Nanobody substitutions against a Microvirga hemerythrin domain-containing protein

The nanobody covers a helical surface of a hemerythrin domain-containing protein from Microvirga, where acidic side chains lie among small and medium-sized hydrophobic ones. All structures and changes in binding described here come from computation, and none is confirmed by experiment.

Target sequence: MSRIPVNKTAALSQSDCGALTTETQRVLAVLSEVEACYESDRECLKGWSGPEAIKVRLVEHLDAHHAQEREPLVQRLADLHQQITTASMIQRLRSLQH

Starting nanobody: QVQLVESGGGLVQPGGSLRLSCAASGFTISDNRMSWVRQAPGEGFEWVSSINPFGNIVDGDSAKGRFTTSRDDAKNTLYLQMSNLQPEDTGVYYCATRLYSSDHGPTYSWGQGTQVTVSS

Predicted complex (target, then binder):
């Protein structure tokens, strides 16, 4: 028996989808920043005239830090997408039961 | 507790200038990447500019050549100097940061925003 809780579903209708969309846009803006900052830092290292062995280590550190910043944002976007899909599906089911 | 308070917005004519401020408390801005983000009326968010702990500034496309990010570490305050403002720059401007803890991933903190309106 798969019943969707109507009271929580009603609270997640139009206004909740709007709030989820706004949060998605905020995360996309942060992701845009993370990518631009990584590209800028990598270009700075490319032009750096220091020893090659040190440059390689700095690039490895930069790449690892970038992954640490990027991974939670991608996961947050996936979570938000699922919440929006669920809310839209519940809203459609509620209007069919009406 | 972490708090970000933006100020300095207002109504300006096209070509005008504004200086936005973001007073931070509950953390040290020079230890964290600080950012400006904006939202135009009825549109999504756009990243404007960032400054890292070492003072390196990265500008988004909309800020290049017109906006200058800086900070005053003694006042724990972030600034955005905006020049040659156009109607397309109208929106709410937010100061933001990502704070990390040992227990979970980054916490995203945003201020309440300050309204910038560019209109003739």

Numbering is sequential along each chain, with no antibody scheme. At the start, the binder's S35 and S50 hydrogen-bond to target E33, and its R98 forms salt bridges with target E33 and E69. Binder framework residues F45, W47 and W110 lie along the target helix that carries R26 and A36. Each step makes substitutions in the incumbent, the best binder so far, and is compared with it.

Step 1. Changing S to V at position 50 in CDR2 and Y to R at position 108 in CDR3 is computed to be unfavorable. Valine cannot make the serine's hydrogen bond to target E33, and arginine puts a charge where tyrosine rests on target V30 and L73. Either could matter, but the variant has no reliable pose to inspect.

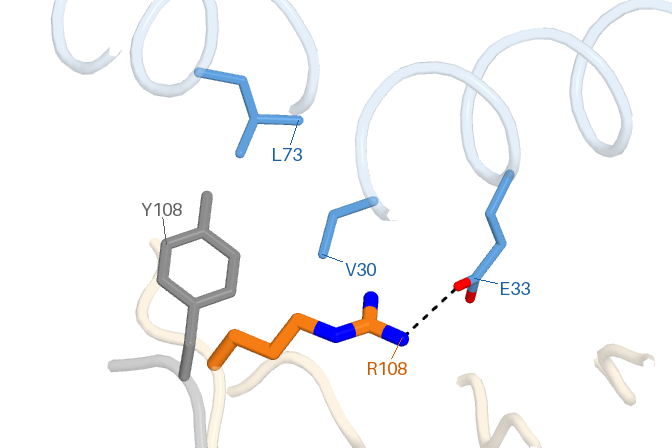
Y to R at position 108 near target V30, E33 and L73, with the old side chain gray, the new one orange and target residues blue. Only one of the repeated predictions is pictured each time, with dashes for its possible hydrogen bonds; the text follows the consensus of the predictions, so the two can differ.

Step 2. Four substitutions, S to H at position 50, R to I at 98, Y to N at 100 and Y to W at 108, give a large predicted loss. The binder cannot be placed confidently. The incumbent's salt bridges go with R98, and both its hydrogen bond from S50 to target E33 and that from Y100 to target E69 may be disturbed.

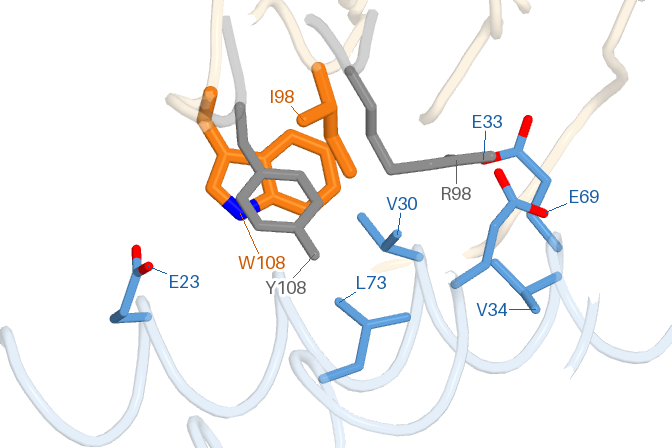
R to I at position 98 and Y to W at 108, laid onto the earlier pose near target V30, E33, E69 and L73.

Step 3. With R to G at position 98, L to I at 99, D to S at 103 and P to A at 106, all in CDR3, the modelled interface deteriorates. Binder L99 and D103 have no stable contacts to lose. Removing the arginine's charge and the proline that lies against target P72 seems more consequential, although the resulting pose is uncertain.

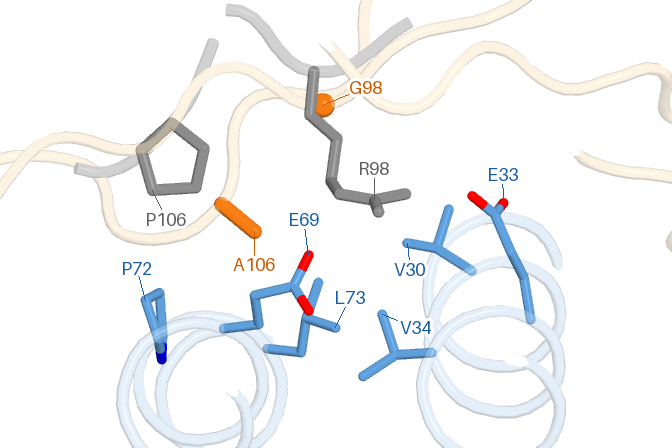
R to G at position 98 and P to A at 106, with target E33, E69 and P72.

Step 4. Combining S to K at position 35 in CDR1, S to L at 50, V to H at 58 in CDR2 and R to W at 98 is predicted to impair binding severely. All three of the binder's polar partners for target E33 become bulkier, as does the valine beside target A36, C37 and S40. Crowding is plausible, but no dependable pose shows it.

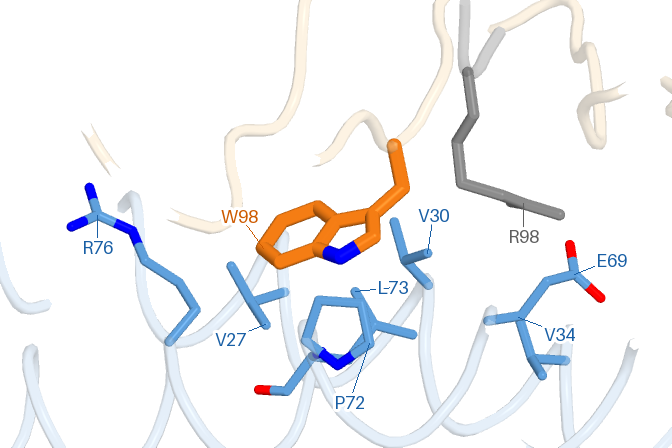
R to W at position 98 among target V30, V34, E69 and L73.

Step 5. Substituting Y to R at position 100 and Y to F at 108 brings a predicted loss. Arginine could in principle replace the hydrogen bond to target E69 with a salt bridge, and phenylalanine keeps a ring for target V30 and L73. The placement is too uncertain to show why these reasonable exchanges fall short.

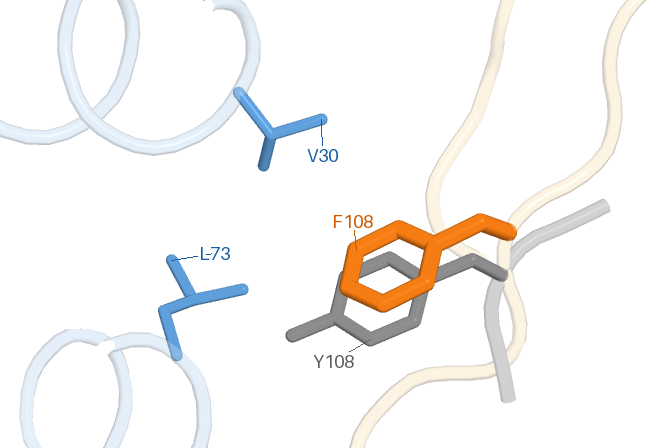
Y to F at position 108 beside target V30 and L73.

Step 6. The pair I to T at position 57 in CDR2 and R to V at 98 is computed to be unfavorable, and the pose is unresolved. Binder I57 makes no lasting contact, so suspicion falls on R98. In this background, its salt bridges to target E33 and E69 may be hard to spare.

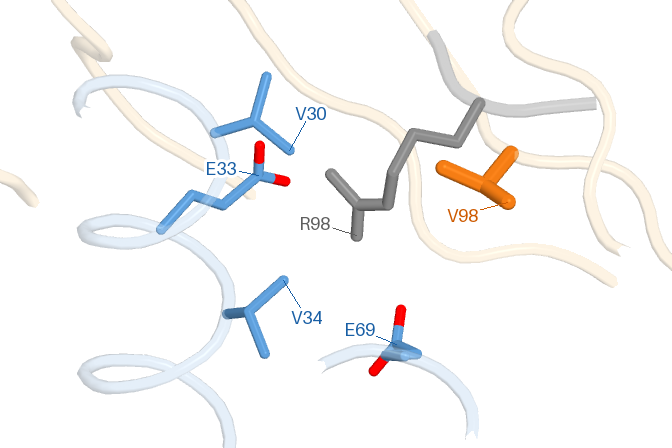
R to V at position 98 near target V30, E33, V34 and E69.

Step 7. With I to T at position 57, V to I at 58, L to R at 99 and Y to V at 100, the modelled interface improves, and this becomes the incumbent. Binder I58 touches target C37 and S40 but no longer A36, while the other three new residues make no steady contact. The hydrogen bond from Y100 to target E69 is gone. The binder shifts, bringing its P106 against target E69 and L73, so the benefit may lie in the new seating. No single substitution can be credited.

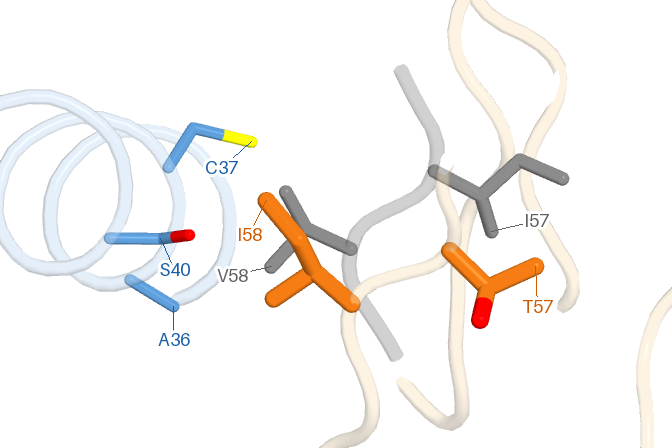
V to I at position 58 and I to T at 57, with target A36, C37 and S40.

Step 8. Changing R to T at position 98 and P to I at 106 yields a predicted gain, and both are carried forward. The binder moves again. Its T98 settles on target V30, and its I106 reaches target L73 and R76, hydrophobic contacts that suit branched side chains. Binder R33 in CDR1 now takes over the salt bridges to target E33 and E69, which may explain why R98 can be spared here. In this pose, binder V100 lies on target P72 and L73, and binder Y108 sits by target E23 and R26.

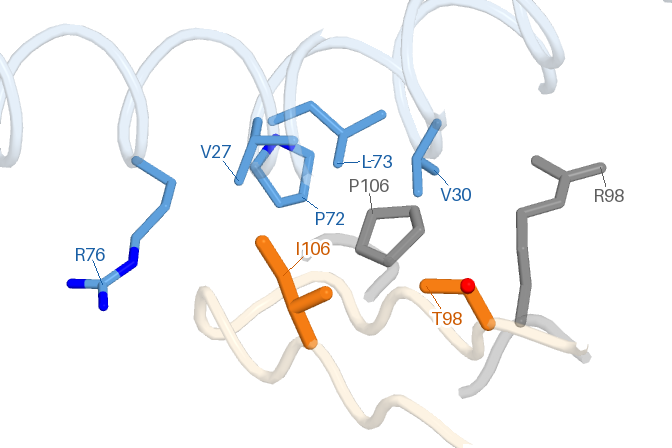
P to I at position 106 and R to T at 98, with the old binder laid onto the new pose near target V30, L73 and R76.

Step 9. Introducing T to M at position 98 and V to Y at 100 is computed to be strongly unfavorable. Methionine leaves target V30 for E69 and L73, while tyrosine gives up the valine's hold on target P72 and L73 and only grazes Q68 and E69. Binder I106 also loses target R76. The larger side chains seem to fit this pose poorly.

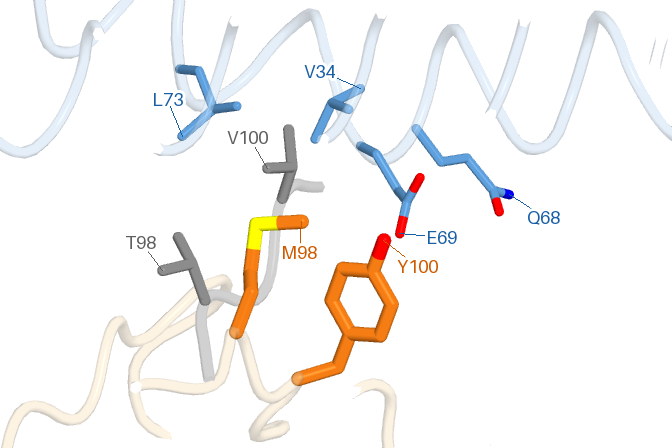
V to Y at position 100 and T to M at 98, with the old binder laid onto the new pose near target Q68, E69 and L73.

Step 10. Making S to D at position 102 in CDR3 and Y to Q at 108 is predicted to impair binding. Glutamine preserves the hydrogen bond to target E23 but not the ring's packing against E23 and R26, which suggests that the tyrosine offers more than its hydroxyl. Aspartate loses the serine's faint contact with target P72 and adds negative charge near an acidic surface, so it may share the cost.

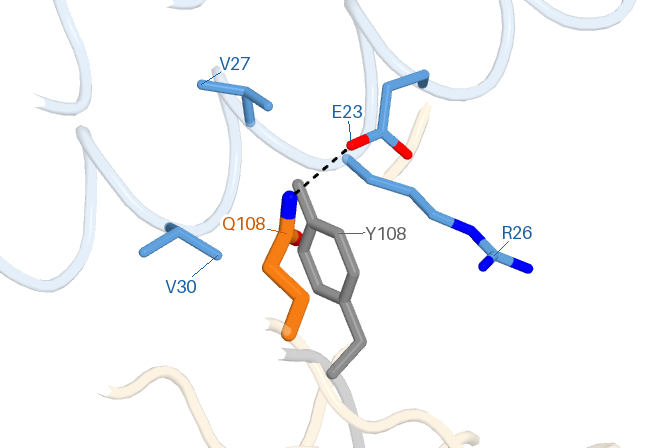
Y to Q at position 108 beside target E23 and R26.

Step 11. After I to V at position 58 and I to A at 106, the modelled interface deteriorates sharply. Valine covers target A36, C37 and S40, just as the incumbent's isoleucine does. Alanine touches only target P72 and leaves L73 and R76, making the shortened side chain at 106 the likelier cause.

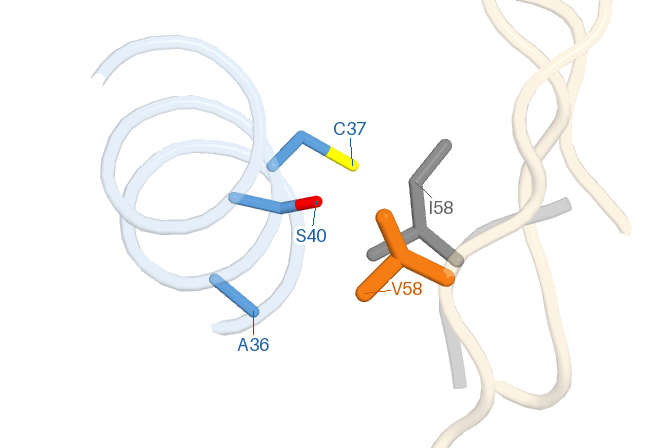
I to V at position 58 against target A36, C37 and S40.

Step 12. The set I to V at position 58, T to R at 98, H to Y at 104 in CDR3 and I to F at 106 produces a large predicted loss. The restored arginine reclaims target E33 and E69, while binder R33 loses both and pairs with target D41 in a shifted pose. The two arginines appear to compete for one acidic site. Binder F106 also loses target R76, Y104 gives up the histidine's contact with target Q75, and V58 keeps the same partners.

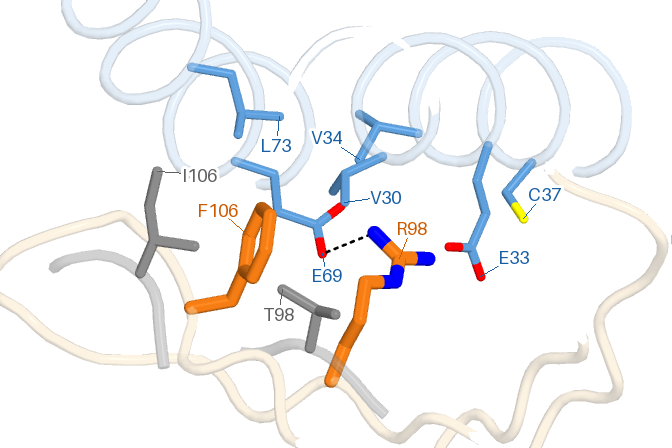
I to F at position 106 and T to R at 98, with the old binder laid onto the new pose near target V30, E33, E69 and L73.

Step 13. In CDR1, R to H at position 33 with S to A at 35 is predicted to impair binding greatly. No trustworthy pose emerges. Histidine is shorter than arginine and mostly neutral, so it probably cannot bridge target E33 and E69, and alanine lacks the hydroxyl that bonds to target E33.

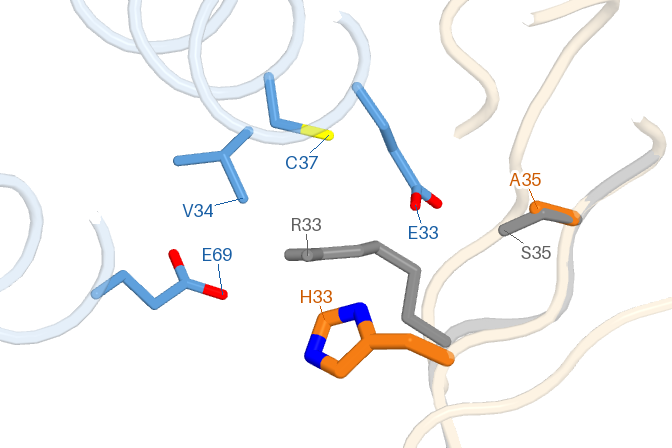
R to H at position 33 and S to A at 35, laid onto the earlier pose near target E33, C37 and E69.

Step 14. Pairing I to V at position 58 with S to G at 102 is computed to be favorable, giving a new incumbent. Valine keeps target A36, C37 and S40, and glycine, like serine, only brushes target P72. The contacts do not explain the gain, although glycine might ease the loop's conformation. The result suggests that V58 was not the main problem in steps 11 and 12.

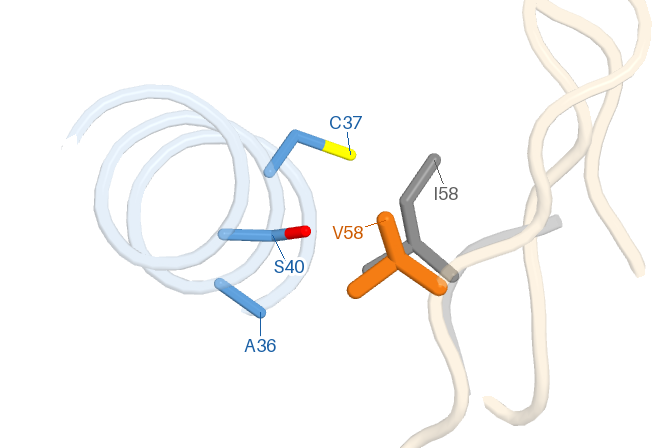
I to V at position 58 next to target A36, C37 and S40.

Step 15. For T to S at position 98 with H to K at 104, the predicted loss is large. Position 104 has no consistent contact before or after. Serine lacks threonine's methyl group and leaves target V30, scarcely reaching E69. Binder V100 also loses target P72 and L73, and I106 loses target R76, so that methyl may help seat the whole loop.

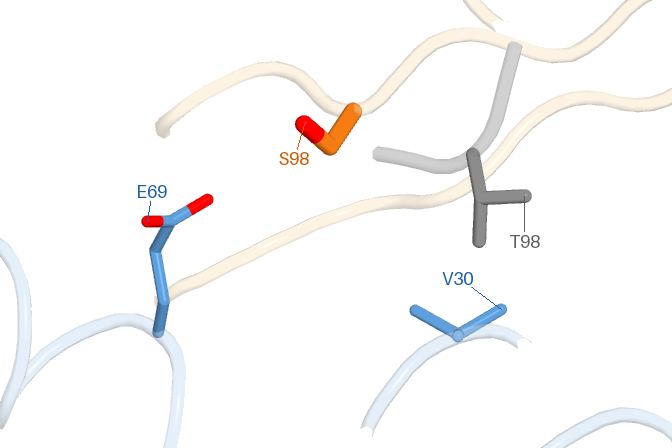
T to S at position 98 near target V30 and E69.

Step 16. With G to S at position 102 and I to F at 106, the modelled interface deteriorates markedly. Serine makes no stable contact, and phenylalanine keeps target L73 but trades R76 for P72. Binder Y108 loses its packing on target E23 and R26. The ring may unsettle its neighbors, though its effect is not separated from the loss of glycine.

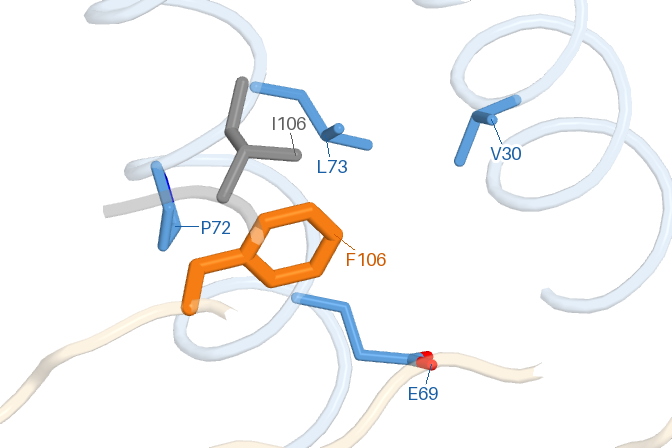
I to F at position 106, with the old binder laid onto the new pose near target P72 and L73.

Step 17. Substituting R to Y at position 33 and S to A at 50 is computed to be highly unfavorable. This removes the charge that serves target E33 and E69, along with a hydroxyl bonded to E33. As in step 13, the model finds no convincing placement, consistent with this polar cluster anchoring the binder.

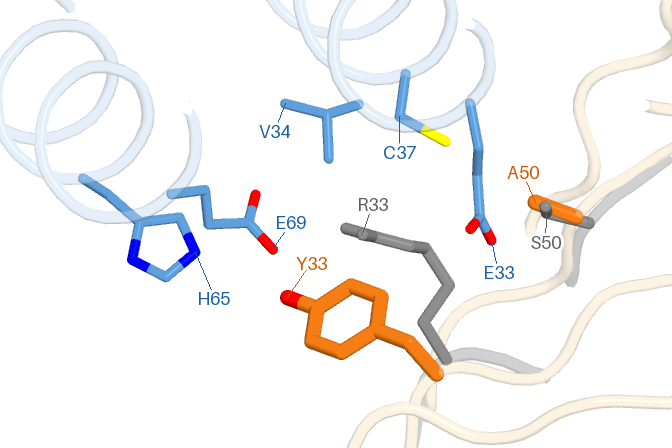
R to Y at position 33 and S to A at 50, laid onto the earlier pose near target E33, C37 and E69.

Step 18. Changing S to G at position 35 and V to L at 100 gives a substantial predicted loss. Position 35 only skims target E33 with either residue. Leucine contacts target Q68 and E69 but loses the valine's P72 and L73, much as tyrosine does in step 9. Binder T98 and I106 lose target V30 and R76, respectively, suggesting that extra length at 100 disturbs the loop.

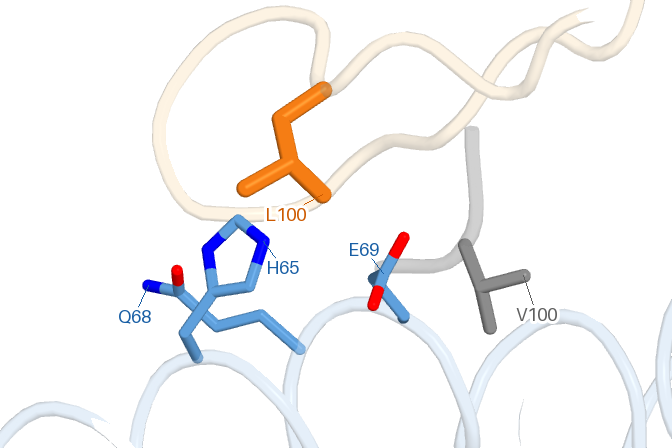
V to L at position 100, with the old binder laid onto the new pose near target H65, Q68 and E69.

The best design overall is that of step 14, with a confidently modelled interface and a large predicted gain over the start. It carries T57, T98, R99, V100, G102 and I106, with position 58 back at valine.

Final nanobody: QVQLVESGGGLVQPGGSLRLSCAASGFTISDNRMSWVRQAPGEGFEWVSSINPFGNTVDGDSAKGRFTTSRDDAKNTLYLQMSNLQPEDTGVYYCATTRVSGDHGITYSWGQGTQVTVSS

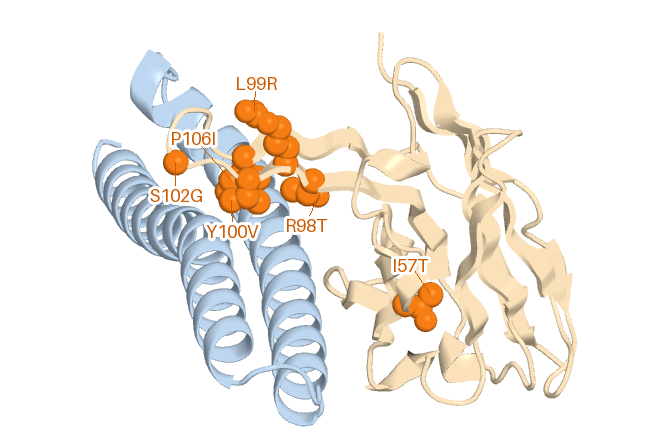
The whole final complex, with the target pale blue, the binder pale orange and side chains that differ from the start as orange spheres.

The predictions favor one arginine, binder R33, spanning target E33 and E69, supported by the small hydroxyl-bearing S50. Beside this polar center, they favor compact, branched CDR3 side chains: T98 on target V30, V100 on target E69, P72 and L73, and I106 on target L73 and R76. Binder Y108 supplies both a ring and a hydrogen bond at target E23 and R26. Valine at 58 suffices for target A36, C37 and S40, and framework F45, W47 and W110 complete the cover from target Q25 to A36.

In this pose, the predictions argue against removing R33, replacing S35 or S50, adding a competing arginine at 98, enlarging V100, or making 98 or 106 either smaller or bulkier. Every substitution is tested alongside others, so these preferences are inferences from combinations.